# A minibinder on the side of a four-helix bundle

The surface this binder covers belongs to a four-helix bundle protein from Bacteroidota. It takes in the target's N-terminal segment, a loop between helices together with its flanking turns, and part of the C-terminal helix.

Target sequence: MYTTSLLQRTFQFAVAVAKAMQLLQHDIINKVFIHQLVKASSSVGANYRATQRAKSTNDFLNKLKIVEEEADKCIFFLDLIQELNPAHASLLQPLKQEATEILKMIVTAINKIRQQKK

Starting binder, 65 residues: MSPLLRELLRRFREADAEPPEMKILQALNAVLEQLAEQAKDPANEDYREAFKEVNAATYKKFFTD

Predicted starting complex, target first:
């Protein structure tokens, strides 16, 4: 059973990423990838919420495609950060799982909305 | 067919069509936001139950196979 809306879930994902990144060491290399991950995860939440203001199906789909791209970036940077910080795997794996689920749901929504578009 | 008649028929067909899926999702999300706000009050069990129902339907329609 889903306990939160996808709107709330994508916002909470960005919050969870930000909180997790505060627990890593912020050396010069980690800071580069932490910045990329925080930016991408914030963009997932912001762009999914922006779909609520889309005025056309094409605008709506374009915003969903941005969410898809940014969620995919989150997965990449989470994998990269885990490789560089293997002691934090238990912290990072739930975030990767959530990003993967969000990505799958966004792809499903794109496909369903495209099928209605002639 | 005249340009005016073509435009009037286009408007009729748009009004007669089912709403685009994006508008359904936008409407469901607006309802979910309002239900979630009301559900913050512990006394509003009916709003929490409605949230669960609408949320499950939204996921089934748009986000899951």
């Amino acid at each position: 059973m889903y306990t939160t809306s996808l709107l709330q879930r994508t916002f909470q994902f960005a919050v969870a990423v930000a909180k997790a990144m505060q627990l890593l060491q912020h050396d010069i290399i980690n800071k580069v990838f932490i910045h990329q991950l925080v930016k991408a995860s914030s963009s997932v939440g912001a762009n999914y919420r922006a779909t609520q203001r889309a005025k056309s199906t094409n605008d709506f789909l374009n915003k969903l495609k941005i969410v898809e791209e940014e969620a995919d970036k989150c997965i990449f940077f989470l994998d990269l950060i885990q490789e560089l910080n293997p002691a934090h795997a238990s912290l990072l794996q739930p975030l990767k799982q959530e990003a993967t689920e969000i990505l799958k749901m966004i792809v499903t929504a794109i496909n369903k909305i495209r099928q209605q578009k002639k | 067919m005249s340009p005016l008649l073509r435009e009037l028929l286009r408007r009729f067909r748009e009004a007669d069509a089912e709403p685009p899926e994006m508008k359904i999702l936008q409407a469901l999300n607006a309802v979910l936001e309002q239900l979630a706000e009301q559900a913050k009050d512990p006394a509003n069990e009916d709003y929490r139950e409605a949230f669960k129902e609408v949320n499950a339907a939204t996921y089934k329609k748009f986000f899951t196979d």

The binder's second helix runs from the loop at target Ala54 to Ser56 toward target Leu7. Its third helix follows target Tyr2 to Leu6 and ends near target Lys112. All mutations are in the binder. Structures and binding effects alike are computed, not measured.

## K61W

The predicted consequence of K61W for complex formation is a gain. Lysine and tryptophan at this helix 3 position both hydrogen-bond to target Lys112 through the backbone. Binder Asn29 gains a hydrogen bond to target Tyr48, but nothing local explains the improvement. This design becomes the parent sequence.

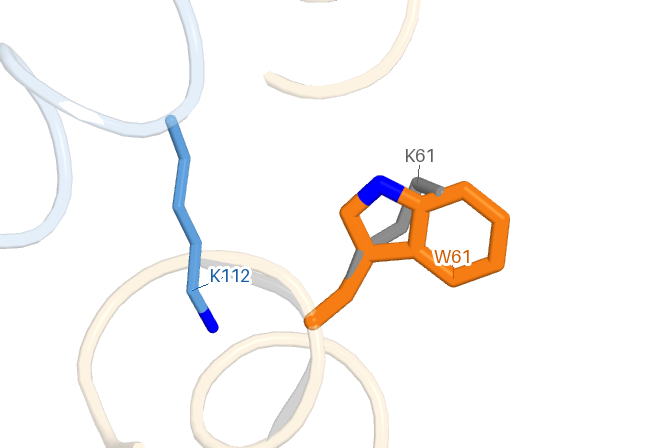
K61W beside target Lys112, with the old side chain gray, the new one orange and the target blue. Only one of the repeated predictions is pictured each time, with dashes for its possible hydrogen bonds; the description keeps to bonds found in a majority of the models.

## A17Y

Predicted binding after A17Y is on par with that of the parent sequence. Neither side chain at this helix 1 site engages the target consistently. New contacts from binder Pro20 to target Gln116 and binder Phe62 to target Ile113 bring no clear benefit, and alanine stays.

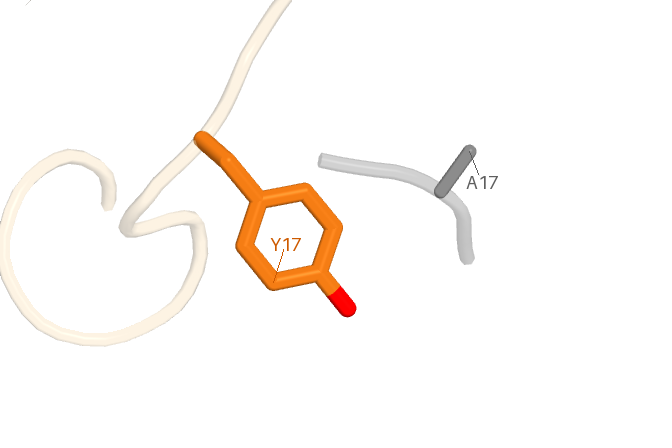
A17Y, with the old binder laid onto the new pose and no target residue close enough to draw.

## F51H

The F51H design, set against the parent sequence, is a weaker predicted binder. Binder Phe51, in helix 3, rests on target Thr4, whereas histidine only grazes target Thr3 and Thr4. The smaller, more polar ring probably covers this spot less well.

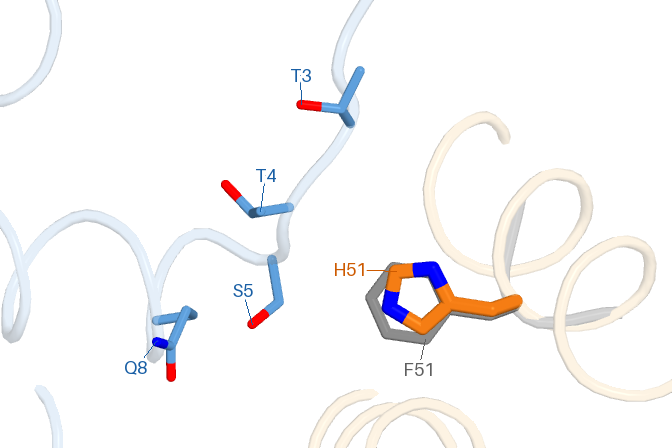
F51H with target Thr3, Thr4, Ser5 and Gln8.

## Q26L

With Q26L, predicted binding deteriorates sharply. Binder Gln26, in helix 2, hydrogen-bonds to the backbone of target Thr51 and Ala54 and lies against target Gln52 and Phe60. Leucine keeps only the Gln52 packing, presumably leaving those backbone groups without a polar partner. Binder Asn29 also loses its bond to target Tyr48.

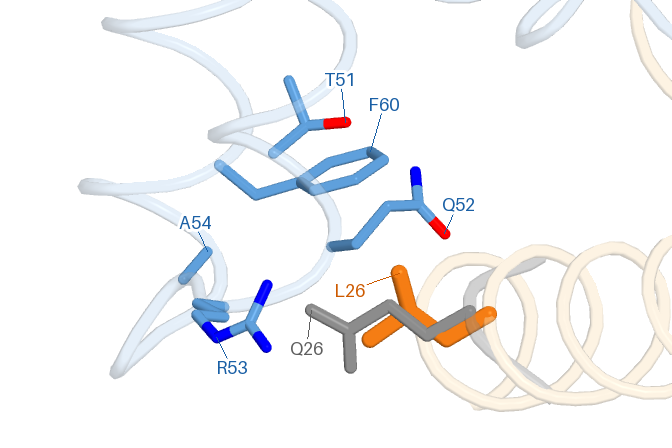
Q26L with target Thr51 to Ala54 and Phe60.

## M22F

For complex formation, M22F brings a predicted gain. In the parent sequence, binder Met22 of helix 2 sits against target Ser56, Thr57 and Phe60. Phenylalanine keeps these and recovers target Lys55, which the starting binder also touches, although binder Gln26 slips off target Phe60. A broad, rigid ring plausibly fits this loop and helix junction better. The mutation is carried forward.

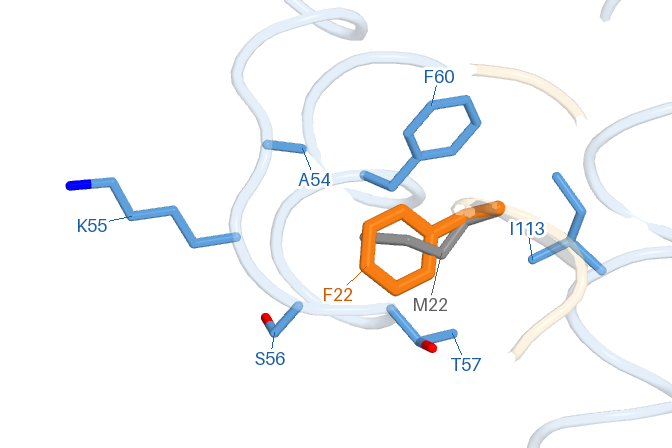
M22F with target Ala54 to Thr57, Phe60 and Ile113.

## R6K

Modelled binding after R6K matches that of the parent sequence. The swap conserves charge at a helix 1 site with no lasting target contact either way. Binder Phe62 picks up target Ile113, but the parent sequence is unchanged.

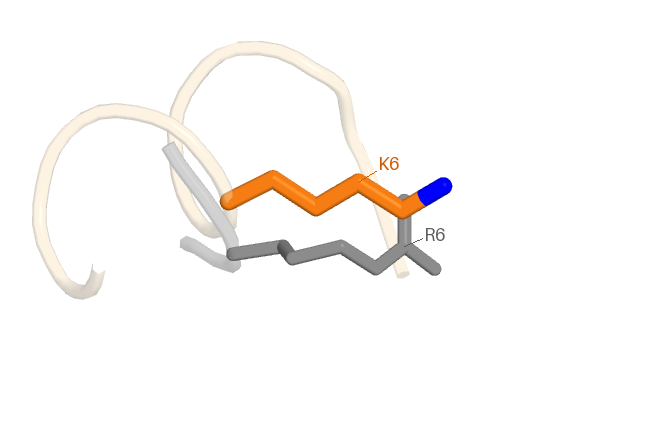
R6K, with no target residue close enough to draw.

## Q26R

Compared with the parent sequence, Q26R gives a weaker predicted binder. Arginine still lies against target Gln52 and bonds to the backbone of target Ala54, but the hydrogen bonds to target Thr51 and Gln52 are gone. Being a hydrogen-bond donor seems insufficient without glutamine's length and shape.

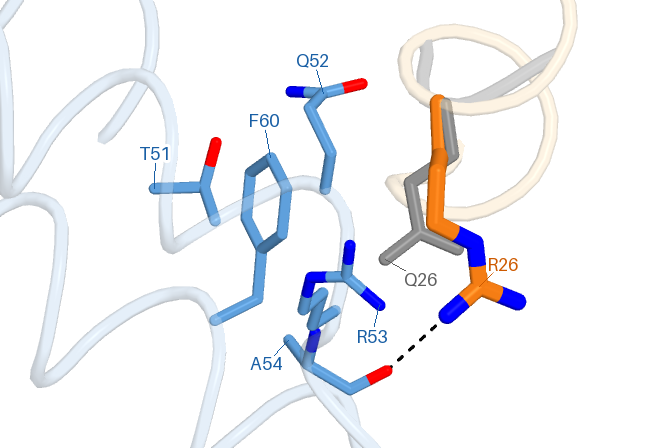
Q26R with target Thr51 to Ala54 and Phe60.

## R6K+I24T+K52R

With R6K+I24T+K52R, predicted binding improves greatly. Binder positions 6 (helix 1) and 24 (helix 2) have no persistent target contact before or after. In helix 3, binder Lys52 touches target Met1, and arginine gives that up.

Elsewhere, binder Pro20 replaces binder Glu21 against target Gln116, binder Phe22 reaches target Ile113, and binder Gln26 returns to target Phe60. This suggests a subtle reseating, though the contacts do not explain how the mutations cause it. R6K alone is neutral and the others are not tested separately, so none can take the credit. All three enter the parent sequence.

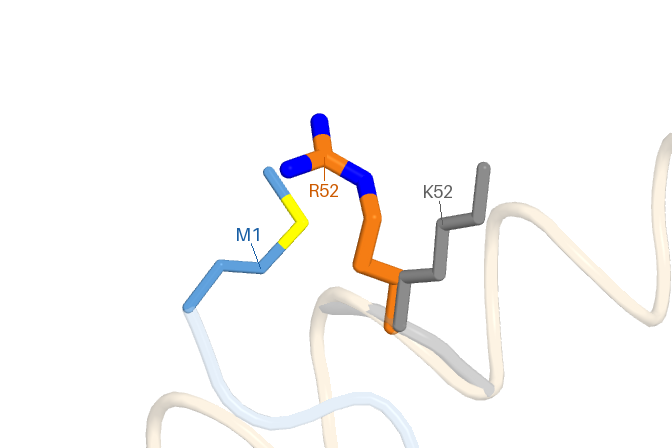
K52R with target Met1.

## F51D

The computed consequence of F51D is a large loss of binding. Where phenylalanine rests on target Thr4, the aspartate design cannot be placed reliably, so its contacts are unknown. As with histidine, losing a large nonpolar ring is a likely cause.

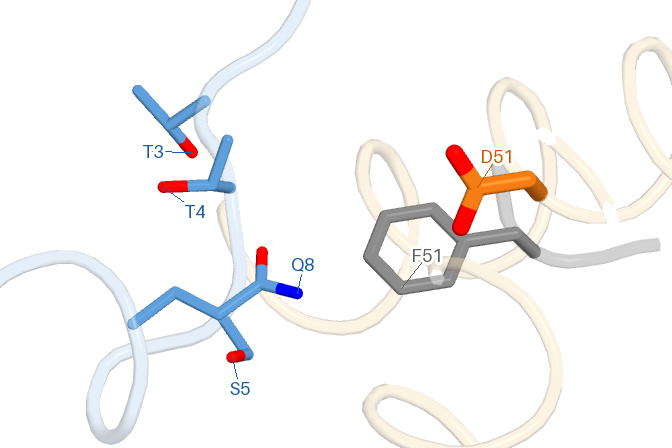
F51D with target Thr3, Thr4, Ser5 and Gln8.

## Q34E

Predicted binding after Q34E is far worse than that of the parent sequence. Neither residue at this helix 2 position holds a target contact. Even so, binder Phe22, Gln26 and Asn29 lose target Ile113, Phe60 and Tyr48, respectively, while binder Trp61 and Phe62 gain packing. The added negative charge may shift the helix indirectly, but the cause is unclear.

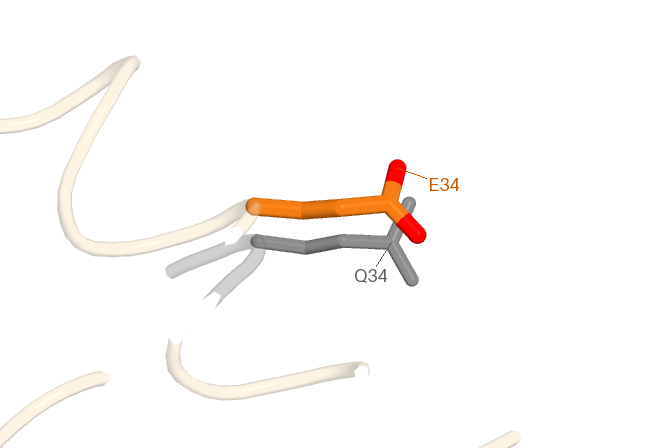
Q34E, with no target residue close enough to draw.

## F51Q+W61Y+D65Y

The F51Q+W61Y+D65Y design is a much weaker predicted binder than the parent sequence. Beforehand, binder Phe51 covers target Thr4, the backbone of binder Trp61 bonds to target Lys112, and the binder's terminal Asp65 brushes target Thr108 and Lys112. Afterwards, no trustworthy arrangement emerges. Earlier results make position 51 a suspect, but its share cannot be separated.

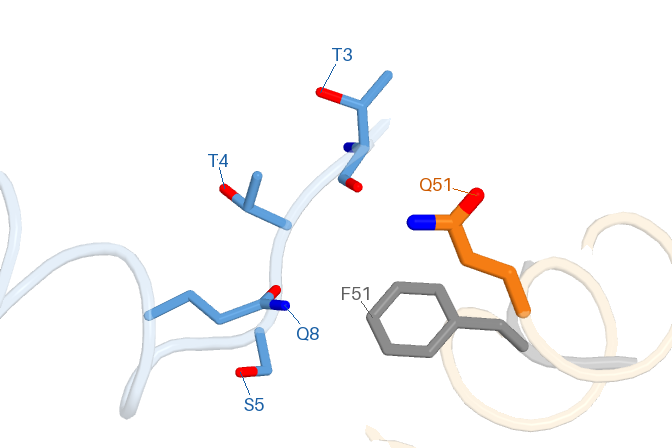
F51Q, laid onto the earlier design's pose, with target Thr3, Thr4, Ser5 and Gln8.

## Q26S

With Q26S, predicted binding deteriorates. Serine only skims target Thr51, Gln52 and Phe60, and appears too short to make glutamine's hydrogen bonds. Binder Phe22 also trades target Lys55 and Ile113 for Ala54, and binder Asn29 releases target Tyr48.

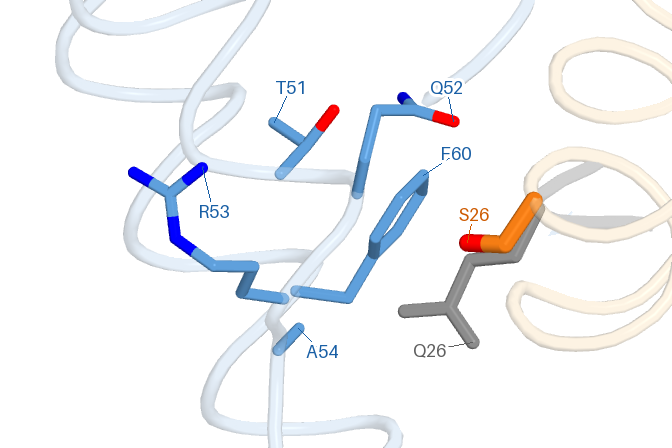
Q26S with target Thr51 to Ala54 and Phe60.

## N55S

For complex formation, N55S means a large predicted loss. Binder Asn55, in helix 3, bridges the backbone of target Tyr2 and Thr4. Serine bonds to and leans on Tyr2 but lets go of Thr4, and new packing by binder Phe51 and Ala56 does not compensate. The longer amide probably helps pin the target's N-terminal segment.

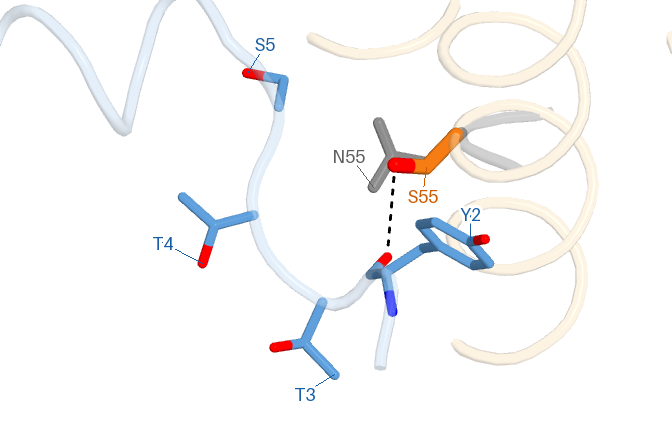
N55S with target Tyr2 to Ser5.

## F22Q+R52I+T64S

Expected binding after F22Q+R52I+T64S falls far below that of the parent sequence. There, binder Phe22 spans target Lys55 to Thr57, Phe60 and Ile113, and binder Arg52 has no stable partner on the target. Thr64, in the binder's tail, touches target Tyr2 and bonds through its backbone to target Lys112. The new complex is too uncertain to read. Losing the aromatic ring is a plausible cause, though not an isolated one.

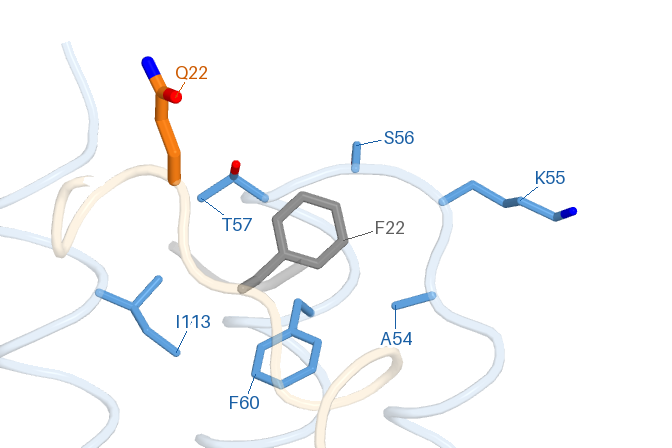
F22Q, laid onto the earlier design's pose, with target Ala54 to Thr57, Phe60 and Ile113.

## L32I+F63V+D65E

Set against the parent sequence, L32I+F63V+D65E is a weaker predicted binder. In helix 2, binder Ile32 firms up leucine's marginal contact with target Ser5, while binder Glu65 loses aspartate's light touch on target Thr108 and Lys112. Binder Phe63, ending helix 3, covers target Leu6, Met105 and Ala109; valine instead meets target Tyr2, with a backbone bond to target Lys112. Leaving that hydrophobic patch may be costly, but helix 2 also sheds contacts, and the mutations' effects are entangled.

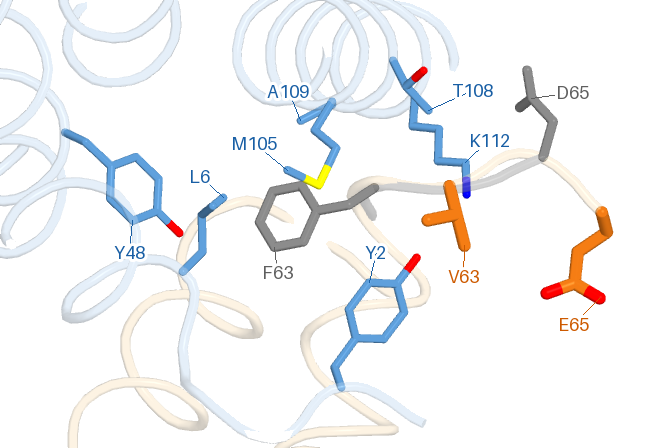
F63V and D65E with target Tyr2, Leu6, Tyr48, Met105, Thr108, Ala109 and Lys112.

## E33P

With E33P, modelled binding deteriorates severely. Binder Glu33 lies against target Leu7 and forms a salt bridge with target Arg49. Proline touches target Leu7 and Gln52 but cannot pair with the charge. Lacking a backbone NH, it may also distort helix 2, which would fit binder Phe22 leaving target Lys55 and Ser56.

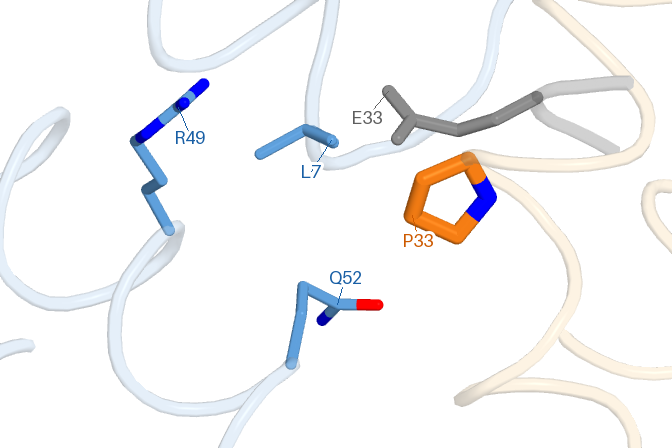
E33P with target Leu7, Arg49 and Gln52.

## F63E

The predicted consequence of F63E is a loss of binding. Glutamate abandons target Leu6, Met105 and Ala109 to pack against and hydrogen-bond with target Tyr2, while its backbone bonds to target Lys112. Valine moves similarly, suggesting that reaching this patch takes a side chain both large and nonpolar.

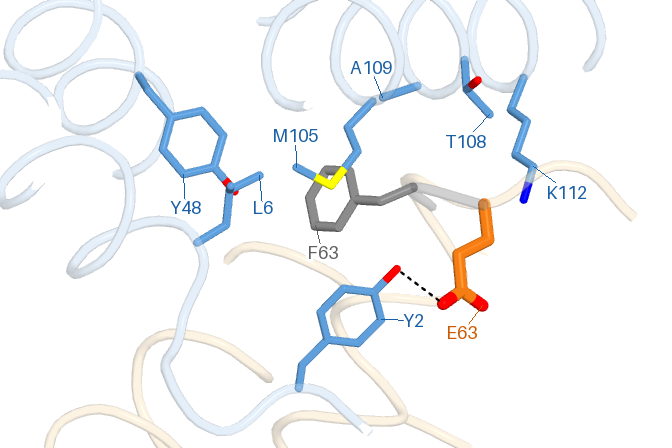
F63E with target Tyr2, Leu6, Tyr48, Met105, Thr108, Ala109 and Lys112.

## R6K+M22F+I24T+K52R+W61 as the final combination

The best design carries R6K+M22F+I24T+K52R+K61W. It is predicted to bind far better than the starting binder, with a confidently modelled interface.

Final sequence: MSPLLKELLRRFREADAEPPEFKTLQALNAVLEQLAEQAKDPANEDYREAFREVNAATYKWFFTD

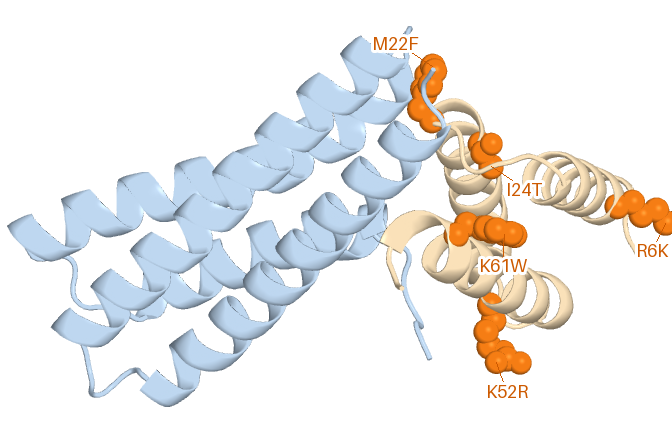
The final complex, with the target pale blue, the binder pale orange and the side chains that differ from the start as orange spheres.

## What this target wants

The predictions favor aromatic packing combined with amides that reach the target's backbone. They prefer phenylalanine at binder position 22, against the target's Lys55 to Phe60 region; at 51, on target Thr4; and at 63, on target Leu6, Met105 and Ala109. Binder Gln26 suits the backbone of target Thr51 and Ala54, binder Asn55 that of target Tyr2 and Thr4, and binder Glu33 pairs with target Arg49. Binder Leu25, Asn29 and Tyr59 also sit in the interface, though no mutation tests them, and the backbone at the end of helix 3 engages target Ala109 and Lys112.

The predictions disfavor smaller or more polar replacements for those rings, reshaping either tested amide, proline at binder position 33 and glutamate at 34. They also favor binder Trp61 and the R6K+I24T+K52R combination, for reasons the contacts leave open, so side chains outside the direct interface deserve attention too.